Side-chain substitutions in an antibody against a bacterial protein-tyrosine-phosphatase

The binding site on this bacterial protein-tyrosine-phosphatase posed a problem of mixed chemistry. Its largely helical surface placed hydrophobic and aromatic side chains beside glutamate, lysine and glutamine, so the binder, an antibody Fv, had to cover nonpolar patches while accommodating groups that are costly to remove from water. All structures were computer models, and effects on binding were predicted from them rather than measured.

Target sequence: MKSFLFVCLGNICRSPTAEAVFKFQAKQAGYDFKVSSAGTGAWHEGEPPDERSIKAGMKRGYDFQGQISRKISQKDFLEYDYILAMDKSNYQDLIMMCPEYLVPKISLFLNFSTGSRLDEVPDPYYGGKDGFNDVLDLIEQASEGLILSLN

Starting Fv: VH: EVQLQQSGPGLVKPSQTLSLTCAISGDSITSSPSILNWIRQSPSRGLEWLGRTFIGPVQGNDYAVSVKSRITINPDTSKNQFSLQLNSVTPEDTAVYYCARLTFIQGPGEPVTVEEVWGQGTMVTVSS VL: QAVVTQPASVSGSPGQSITISCTGTSSDDVEIDFVSWYQQHPGKAPKLIIYEVSKRPSGISYRFSGSKSGNTASLTISGLQAEDEANYYCSSDGGGMSFGGGTKVTVL

Structure prediction before any mutation:
């Protein structure tokens, strides 16, 4: 059973959304994967996802129930086959933490997108409402591409 | 066959900067994602990792805490080389210095495997 | 900071199997999960023989195997041969590498 960890800074906006979207799309494609998310920072540990992310995702039918923000740990590099960074800053932080021989598990999430010209998911935290929908669009596209790469 | 060839002075005076170069032959430094390391070995401290630089989609350096304030590792892709600079050396920095390159190999439908190649070593003595 | 320890020496006869231990001194067992093993002959650079506890790089003999139990990783050399006489180092990587003190293997 393959396992996937989505990583952003705070684990309240981007990576929880990626977790929810990927779980849904993987299930629709007939997969039962281990899927989680984490942050490179600890500022929001113990908190649920940002309400704005939840609202945008729920309107599209995605389930965020039970998600709690956590900081990535060394054990995560062993437990997950895929570690998917939302942006280059997340990627760099992961490289710095990762045991050298496990670095190939880390990639930029949007590298899996088939149609996007962007290689980073922007952080919507300080933006307006439209930012959360834009993030969700990018995540859906990359998640679809990731699932197709598994066939 | 990939090989790493080290060069640099074998004797450095205290308070000066130690500079070593590691040249890669048989492959390009940018042909695949890789990790470039510097390690030293002395009778008193054994093998000691100094730091590494990442060559790939995003670059970065990771330095050992013991030398972090004094060390710089630089890739020079145009020369197919990477270097070590260690500032303000003392006799405690006397050691054999090694460079090493870790690359990741994956064939179609295959799991990732690794190849790690080390340089020949450079004995560096820090003395008046 | 992660620290691993090794025995100073291990010996065996040709054809036998020997095992070298690498024990974490921290209560955090993450360090044992990232153990690698290096072989170093006199006057030569170290050579990676095992990474990620039990994986062999291309070209490394199946006579070399790695395992872990509790807070200890182990390197096993089966069918011991004269060329296996060398120093062996374990390392851990928790976002920076730390090497053990080395084990001299003697083939009797």
């Amino acid at each position: 059973m393959k396992s996937f960890l989505f990583v952003c800074l705070g684990n309240i906006c981007r990576s929880p959304t990626a977790e929810a979207v990927f779980k849904f799309q993987a299930k629709q494609a007939g997969y039962d994967f281990k899927v989680s998310s984490a942050g490179t920072g600890a500022w929001h540990e113990g908190e649920p996802p940002d309400e704005r992310s939840i609202k945008a995702g729920m309107k599209r039918g995605y389930d965020f129930q039970g998600q709690i923000s956590r900081k990535i740990s060394q054990k995560d590099f062993l437990e997950y086959d895929y570690i998917l960074a939302m942006d280059k800053s997340n990627y760099q932080d992961l490289i710095m933490m990762c045991p050298e021989y496990l670095v190939p598990k880390i990639s930029l999430f949007l590298n899996f997108s088939t149609g996007s010209r962007l290689d980073e998911v922007p952080d919507p935290y300080y933006g307006g409402k439209d930012g959360f929908n834009d993030v969700l669009d990018l995540i859906e596209q990359a998640s679809e591409g990731l699932i197709l790469s598994l066939n | 066959e990939v090989q790493l060839q080290q060069s640099g002075p074998g004797l450095v005076k205290p308070s000066q900067t130690l500079s070593l170069t590691c040249a890669i032959s048989g492959d390009s430094i940018t042909s695949s994602p890789s990790i470039l390391n510097w390690i030293r070995q002395s009778p008193s401290r054994g093998l000691e990792w100094l730091g590494r630089t990442f060559i790939g989609p995003v670059q970065g350096n990771d330095y050992a805490v013991s030398v972090k304030s004094r060390i710089t590792i630089n890739p020079d892709t145009s020369k197919n080389q990477f270097s070590l600079q260690l500032n303000s050396v003392t006799p405690e920095d006397t050691a054999v210095y090694y460079c090493a390159r870790l690359t990741f190999i994956q064939g179609p439908g295959e799991p990732v495997t690794v190849e790690e190649v080390w340089g020949q070593g450079t004995m560096v003595t820090v003395s008046s | 900071q992660a620290v691993v320890t090794q025995p100073a020496s291990v010996s065996g006869s040709p054809g036998q199997s020997i095992t070298i231990s690498c024990t974490g001194t921290s209560s955090d067992d993450v360090e044992i999960d990232f153990v690698s093993w290096y072989q170093q002959h006199p006057g030569k650079a170290p050579k990676l023989i095992i990474y990620e506890v039990s994986k062999r790089p291309s070209g490394i003999s199946y006579r070399f195997s790695g395992s872990k139990s509790g807070n200890t990783a182990s390197l096993t050399i089966s069918g011991l041969q004269a060329e296996d006489e060398a120093n062996y180092y374990c390392s851990s990587d928790g976002g920076g590498m730390s090497f053990g003190g080395g084990t001299k293997v003697t083939v009797l």

The prefixes H: and L: mark the antibody's heavy and light chains, and unprefixed residues belong to the target. Numbering runs sequentially along each chain. Each mutant was made from, and compared with, the best design so far.

The first mutant combined H:Val114 to Gln with L:Gly95 to Arg. The valine, in CDR-H3, had grazed Tyr101, and the glycine, in CDR-L3, had lain just within reach of Gln74, Met96 and Met97. Predicted affinity was far lower. No reliable binding arrangement emerged, leaving the cause and the share of each substitution unknown.

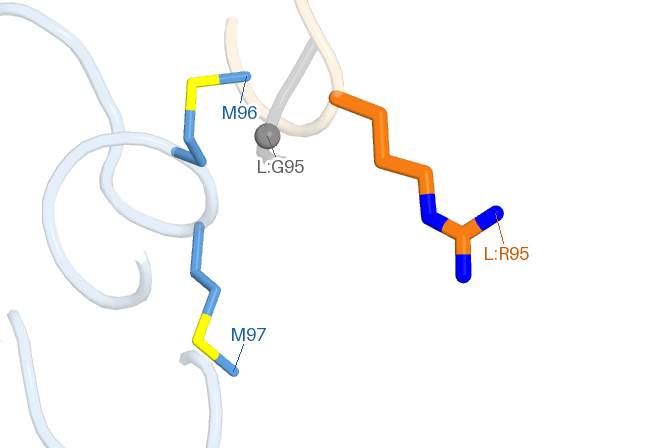
L:Gly95 to Arg beside Met96 and Met97, with the old residue in gray, the new one in orange and target residues in blue. Here and below, any dashes link polar atoms that lie close in one sampled model; the discussion ignores those that don't recur across predictions.

L:Phe34 to Gly removed a CDR-L1 ring that had rested against Gln74, Leu78, Pro99 and Leu102. This mutant ranked far lower than the starting design. It could not be placed on the target with confidence, probably because glycine left a mostly nonpolar patch uncovered and made the loop more flexible.

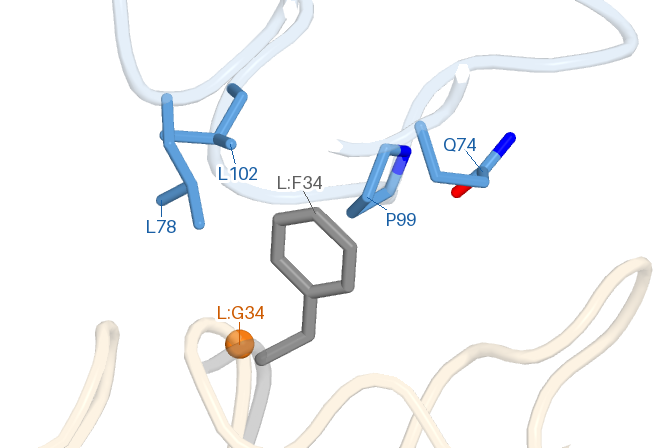
L:Phe34 to Gly, overlaid on the earlier design's pose, with Gln74, Leu78, Pro99 and Leu102.

In CDR-H2, H:Gly60 to Ala added a methyl group where there had been only faint contact with Gln92. The modelled interaction got stronger, and this became the best design so far. The alanine packed against Gln92, while elsewhere L:Glu31 met Gln74 and L:Asp33 formed a salt bridge with Lys75. The methyl may have filled a small gap or steadied the loop.

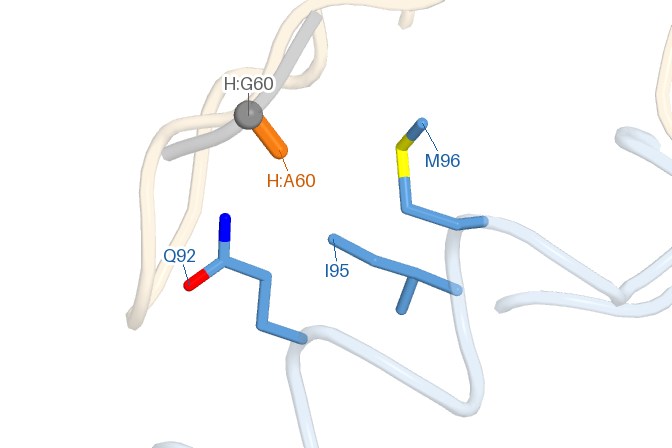
H:Gly60 to Ala with Gln92, Ile95 and Met96.

H:Phe104 to Tyr put a hydroxyl on a CDR-H3 ring that had lain against Tyr101 and Pro104. Predicted affinity was about the same, and phenylalanine stayed. The tyrosine kept both contacts, packed against Glu100 and hydrogen-bonded to its backbone, and L:Val30 gained contact with Gln74 and Lys75. Losses elsewhere, including the hydrogen bond from H:Glu116 to Tyr101, may have offset these gains.

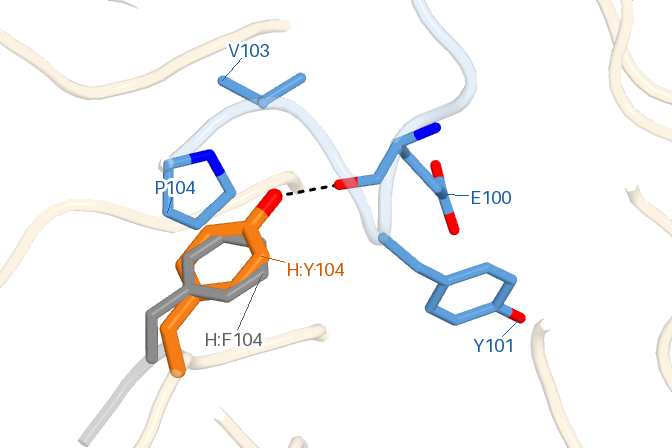
H:Phe104 to Tyr among Glu100, Tyr101, Val103 and Pro104.

H:Pro33 to Ile was paired with H:Glu116 to Arg. The CDR-H1 proline had made no consistent target contact, whereas the CDR-H3 glutamate had hydrogen-bonded to Tyr101 while sitting near the negative charge of Glu100. The pair was predicted to strengthen binding, and both were carried forward. Arginine kept the hydrogen bond and formed a salt bridge with Glu100, and isoleucine brushed Tyr91, Val103 and Pro104. Turning repulsion into attraction was a plausible explanation, although neither substitution was tested alone.

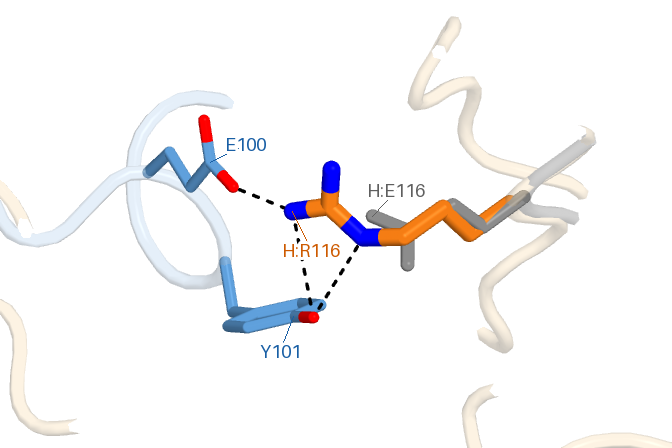
H:Glu116 to Arg beside Glu100 and Tyr101.

The next mutant carried H:Asn37 to Asp in CDR-H1 and H:Asn61 to Gln in CDR-H2. The former asparagine had hydrogen-bonded to Glu100, and the latter had lightly touched Met96. The ranking was essentially unchanged, and neither was kept. Aspartate put a like charge near Glu100, glutamine still only grazed Met96, and the contacts of H:Ile35 with Val103 and L:Asp33 with Lys75 disappeared. These changes did not explain the absence of a penalty.

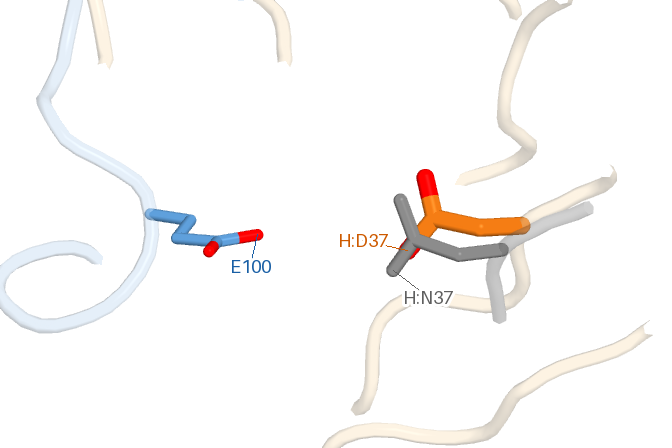
H:Asn37 to Asp next to Glu100.

H:Phe104 to Leu, replacing the ring against Tyr101 and Pro104, came with L:Gly95 to His, at the fringe of Met96 and Met97. Together they were predicted to impair binding and were dropped. Leucine still reached both partners and histidine skimmed Met96, but L:Asp93 lost its contacts with Pro99 and the Glu100 backbone, and the salt bridge from L:Asp33 to Lys75 broke. Histidine may have displaced CDR-L3, though losing the phenyl ring could also have mattered.

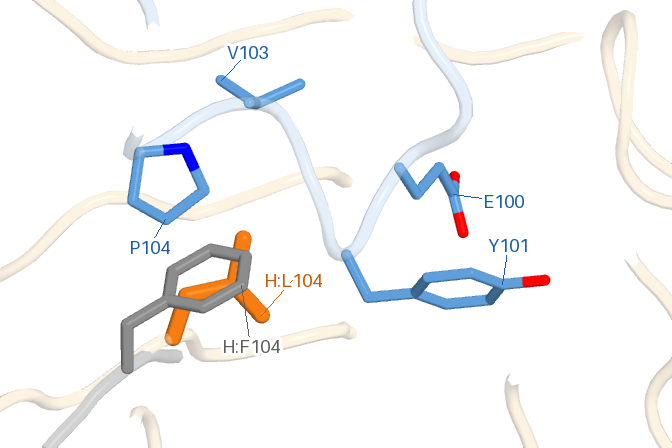
H:Phe104 to Leu with Glu100, Tyr101, Val103 and Pro104.

Another mutant joined H:Ile35 to Phe in CDR-H1 with H:Arg52 to Tyr in CDR-H2. The isoleucine had packed against Glu100 and Val103, and the arginine had formed a salt bridge with Glu100. Predicted affinity was higher, making this the best design so far. Phenylalanine extended the packing to Ile95, while tyrosine made only slight contact with Ile95, Met96 and Glu100. H:Phe54 gained Tyr91 and Val103, and H:Gln59 made a backbone hydrogen bond to Gln92, although H:Ala60 loosened from Gln92 and H:Leu102 and H:Arg116 lost contacts with Tyr101. Broader nonpolar packing may have outweighed the lost salt bridge, especially with H:Arg116 still paired to Glu100, but the two substitutions could not be credited separately.

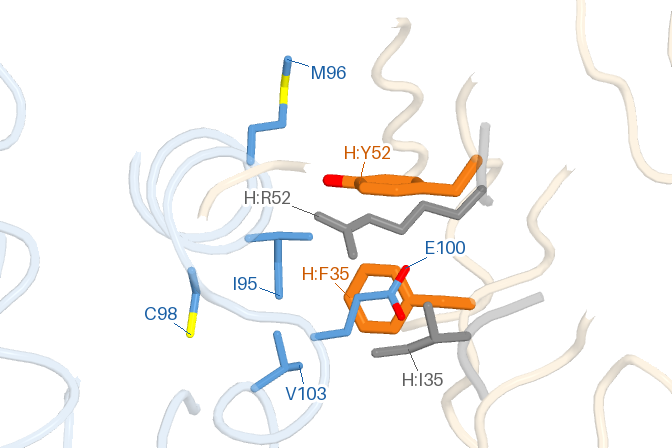
H:Ile35 to Phe and H:Arg52 to Tyr with Ile95, Met96, Cys98, Glu100 and Val103.

H:Leu102 to Asn placed an amide where a CDR-H3 leucine had leaned on Glu100. The modelled interaction got weaker, so leucine was retained. Asparagine hydrogen-bonded to Glu100, but light-chain contacts vanished: the packing of L:Glu52 against the target's Leu102, the hydrogen bond from L:Asp93 to Tyr101, and the backbone hydrogen bond between L:Gly95 and Met97. The new bond apparently did not repay these losses.

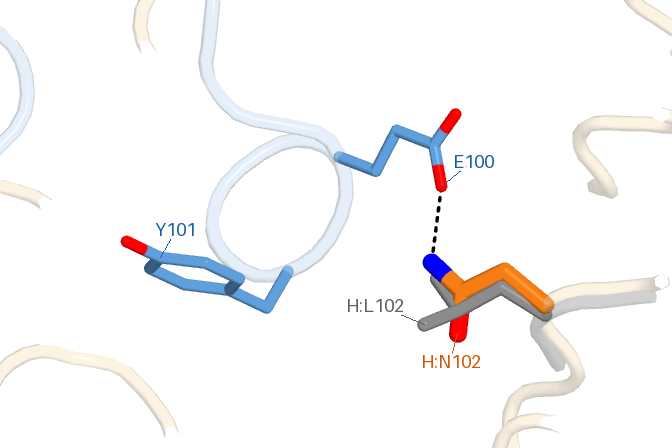
H:Leu102 to Asn near Glu100 and Tyr101.

H:Phe54 to Asn was tested with L:Ser36 to Gly. The CDR-H2 ring had covered Tyr91, Ile95 and Val103, while the CDR-L1 serine had scarcely reached Tyr101. The combination was predicted to weaken binding greatly and was discarded. Its position on the target was uncertain. Loss of hydrophobic cover was a likely cause, but a role for the glycine could not be excluded.

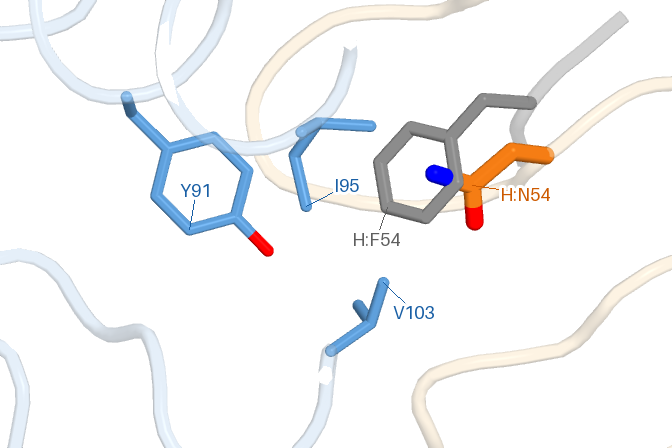
H:Phe54 to Asn with Tyr91, Ile95 and Val103.

L:Gly94 to Thr added a small branched side chain in CDR-L3, where glycine had made glancing contact with Gln74 and the stretch from Met97 to Glu100. This mutant ranked about level with the best design so far and was not adopted. Threonine packed against Gln74, but neighboring L:Gly95 lost its backbone bond to Met97, suggesting an even trade.

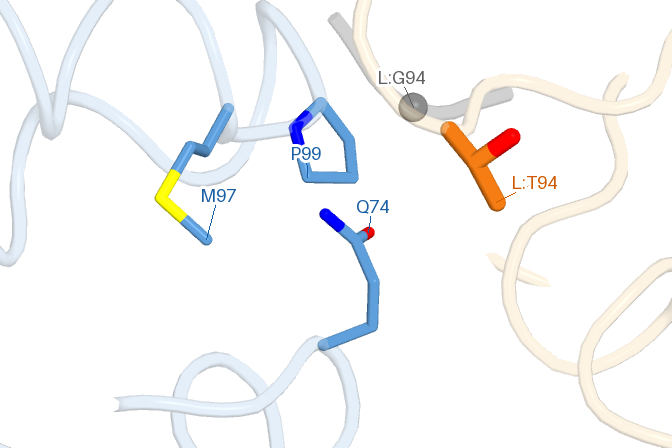
L:Gly94 to Thr beside Gln74, Met97 and Pro99.

H:Phe54 to Leu, again replacing the ring over Tyr91, Ile95 and Val103, accompanied L:Tyr51 to Trp, at a framework position against Tyr101. Predicted affinity was much lower, and neither was retained. Tryptophan kept the Tyr101 contact, but leucine held only Ile95, and the same light-chain contacts disappeared as with H:Leu102 to Asn. A need for a broad ring at H:54 would fit both mutants there, although each carried a second substitution.

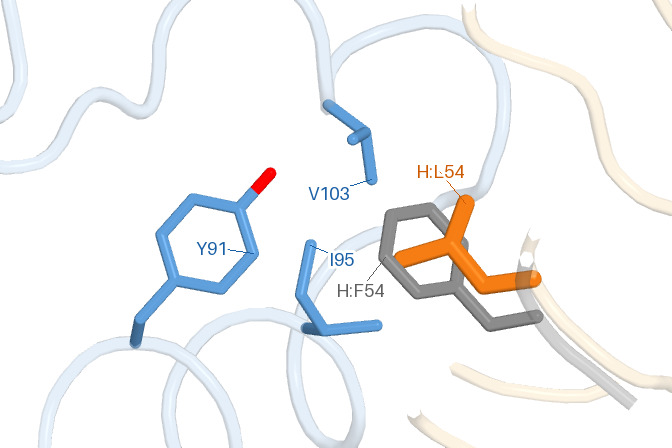
H:Phe54 to Leu with Tyr91, Ile95 and Val103.

H:Phe35 to Tyr altered the ring against Ile95, Glu100 and Val103, while L:Gly94 to Trp enlarged the residue bordering Gln74 and Met97 through Glu100. The mutant ranked lower and was set aside. Tryptophan packed against Gln74 and Pro99, and H:Phe104 gained Val103, but tyrosine lost Ile95, and those same contacts of L:Glu52, L:Asp93 and L:Gly95 were absent. Either the hydroxyl or the bulky indole may have shifted the fit.

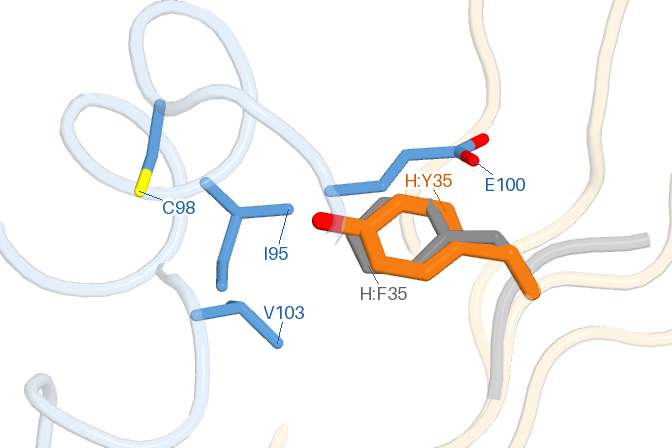
H:Phe35 to Tyr among Ile95, Cys98, Glu100 and Val103.

H:Ala60 to Leu lengthened a side chain that by then only brushed Gln92, Ile95 and Met96. The substitution was predicted to weaken binding, and alanine stayed. Leucine packed against Ile95 and Met96, but H:Phe54 lost Val103, and the hydrogen bonds from L:Asp93 to Tyr101 and L:Gly95 to Met97 broke. The position seemed to have room for a methyl group, with more bulk disturbing contacts elsewhere.

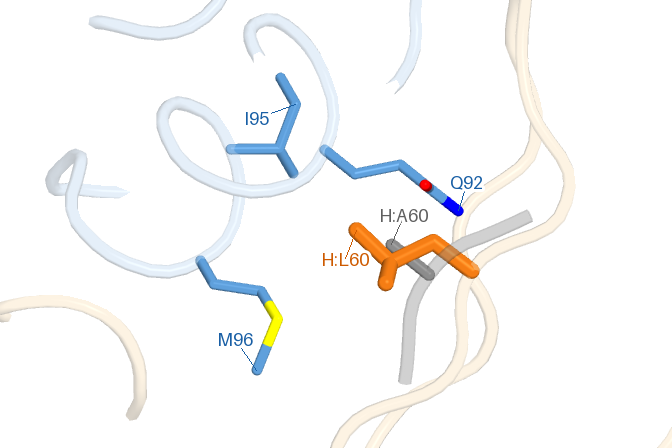
H:Ala60 to Leu with Gln92, Ile95 and Met96.

H:Leu102 to His, at the contact with Glu100, was combined with L:Phe34 to Leu, at the patch formed by Gln74, Leu78, Pro99 and the target's Leu102. The modelled interaction got much weaker, and both were rejected. Histidine packed against Glu100 and hydrogen-bonded to it, while the new leucine exchanged Gln74 for Tyr101. H:Phe54 lost Val103, and L:Glu52 lost the target's Leu102. Earlier single substitutions suggested that both added polarity at H:102 and loss of the ring at L:34 could have contributed.

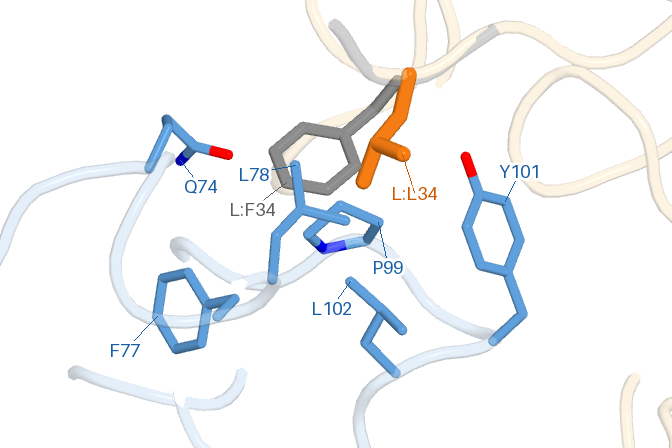
L:Phe34 to Leu with Gln74, Phe77, Leu78, Pro99, Tyr101 and Leu102.

The best design overall carried H:Pro33 to Ile, H:Ile35 to Phe, H:Arg52 to Tyr, H:Gly60 to Ala and H:Glu116 to Arg, with the light chain unchanged. It ranked far higher than the start, and its interface was modelled with confidence.

Final Fv: VH: EVQLQQSGPGLVKPSQTLSLTCAISGDSITSSISFLNWIRQSPSRGLEWLGYTFIGPVQANDYAVSVKSRITINPDTSKNQFSLQLNSVTPEDTAVYYCARLTFIQGPGEPVTVERVWGQGTMVTVSS VL: QAVVTQPASVSGSPGQSITISCTGTSSDDVEIDFVSWYQQHPGKAPKLIIYEVSKRPSGISYRFSGSKSGNTASLTISGLQAEDEANYYCSSDGGGMSFGGGTKVTVL

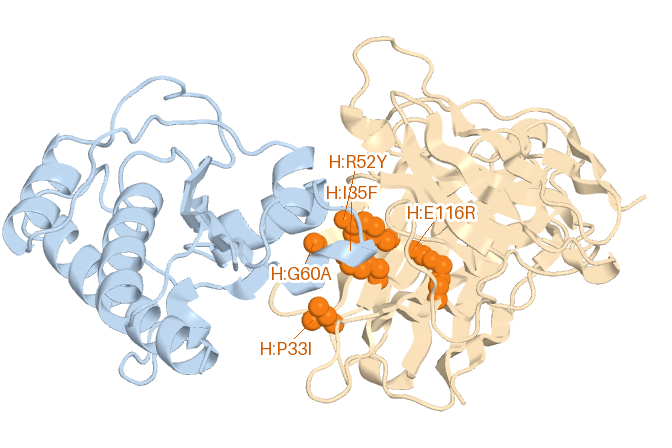
The final complex, with the target in pale blue, the antibody in pale orange and side chains that differ from the start as orange spheres.

The predictions favored aromatic cover of the target's nonpolar patches: phenylalanine at L:34 over Leu78, Pro99 and Leu102, phenylalanines at H:35 and H:54 around Ile95 and Val103, and phenylalanine or tyrosine at H:104 against Tyr101 and Pro104. Only at L:34 was removal of the ring tested alone. Around Glu100, the preferred design offered a positive charge at H:116, nonpolar leucine at H:102 and a hydrogen bond from H:Asn37, although that bond appeared dispensable. Small residues suited the region near Met96 and Met97, with alanine at H:60 and, on evidence from paired substitutions, glycine at L:95. The predictions argued against shrinking the rings, making H:102 polar, or adding bulk at H:60 or large side chains at L:94 and L:95, since a new local contact often came with the loss of light-chain hydrogen bonds to Tyr101 and Met97.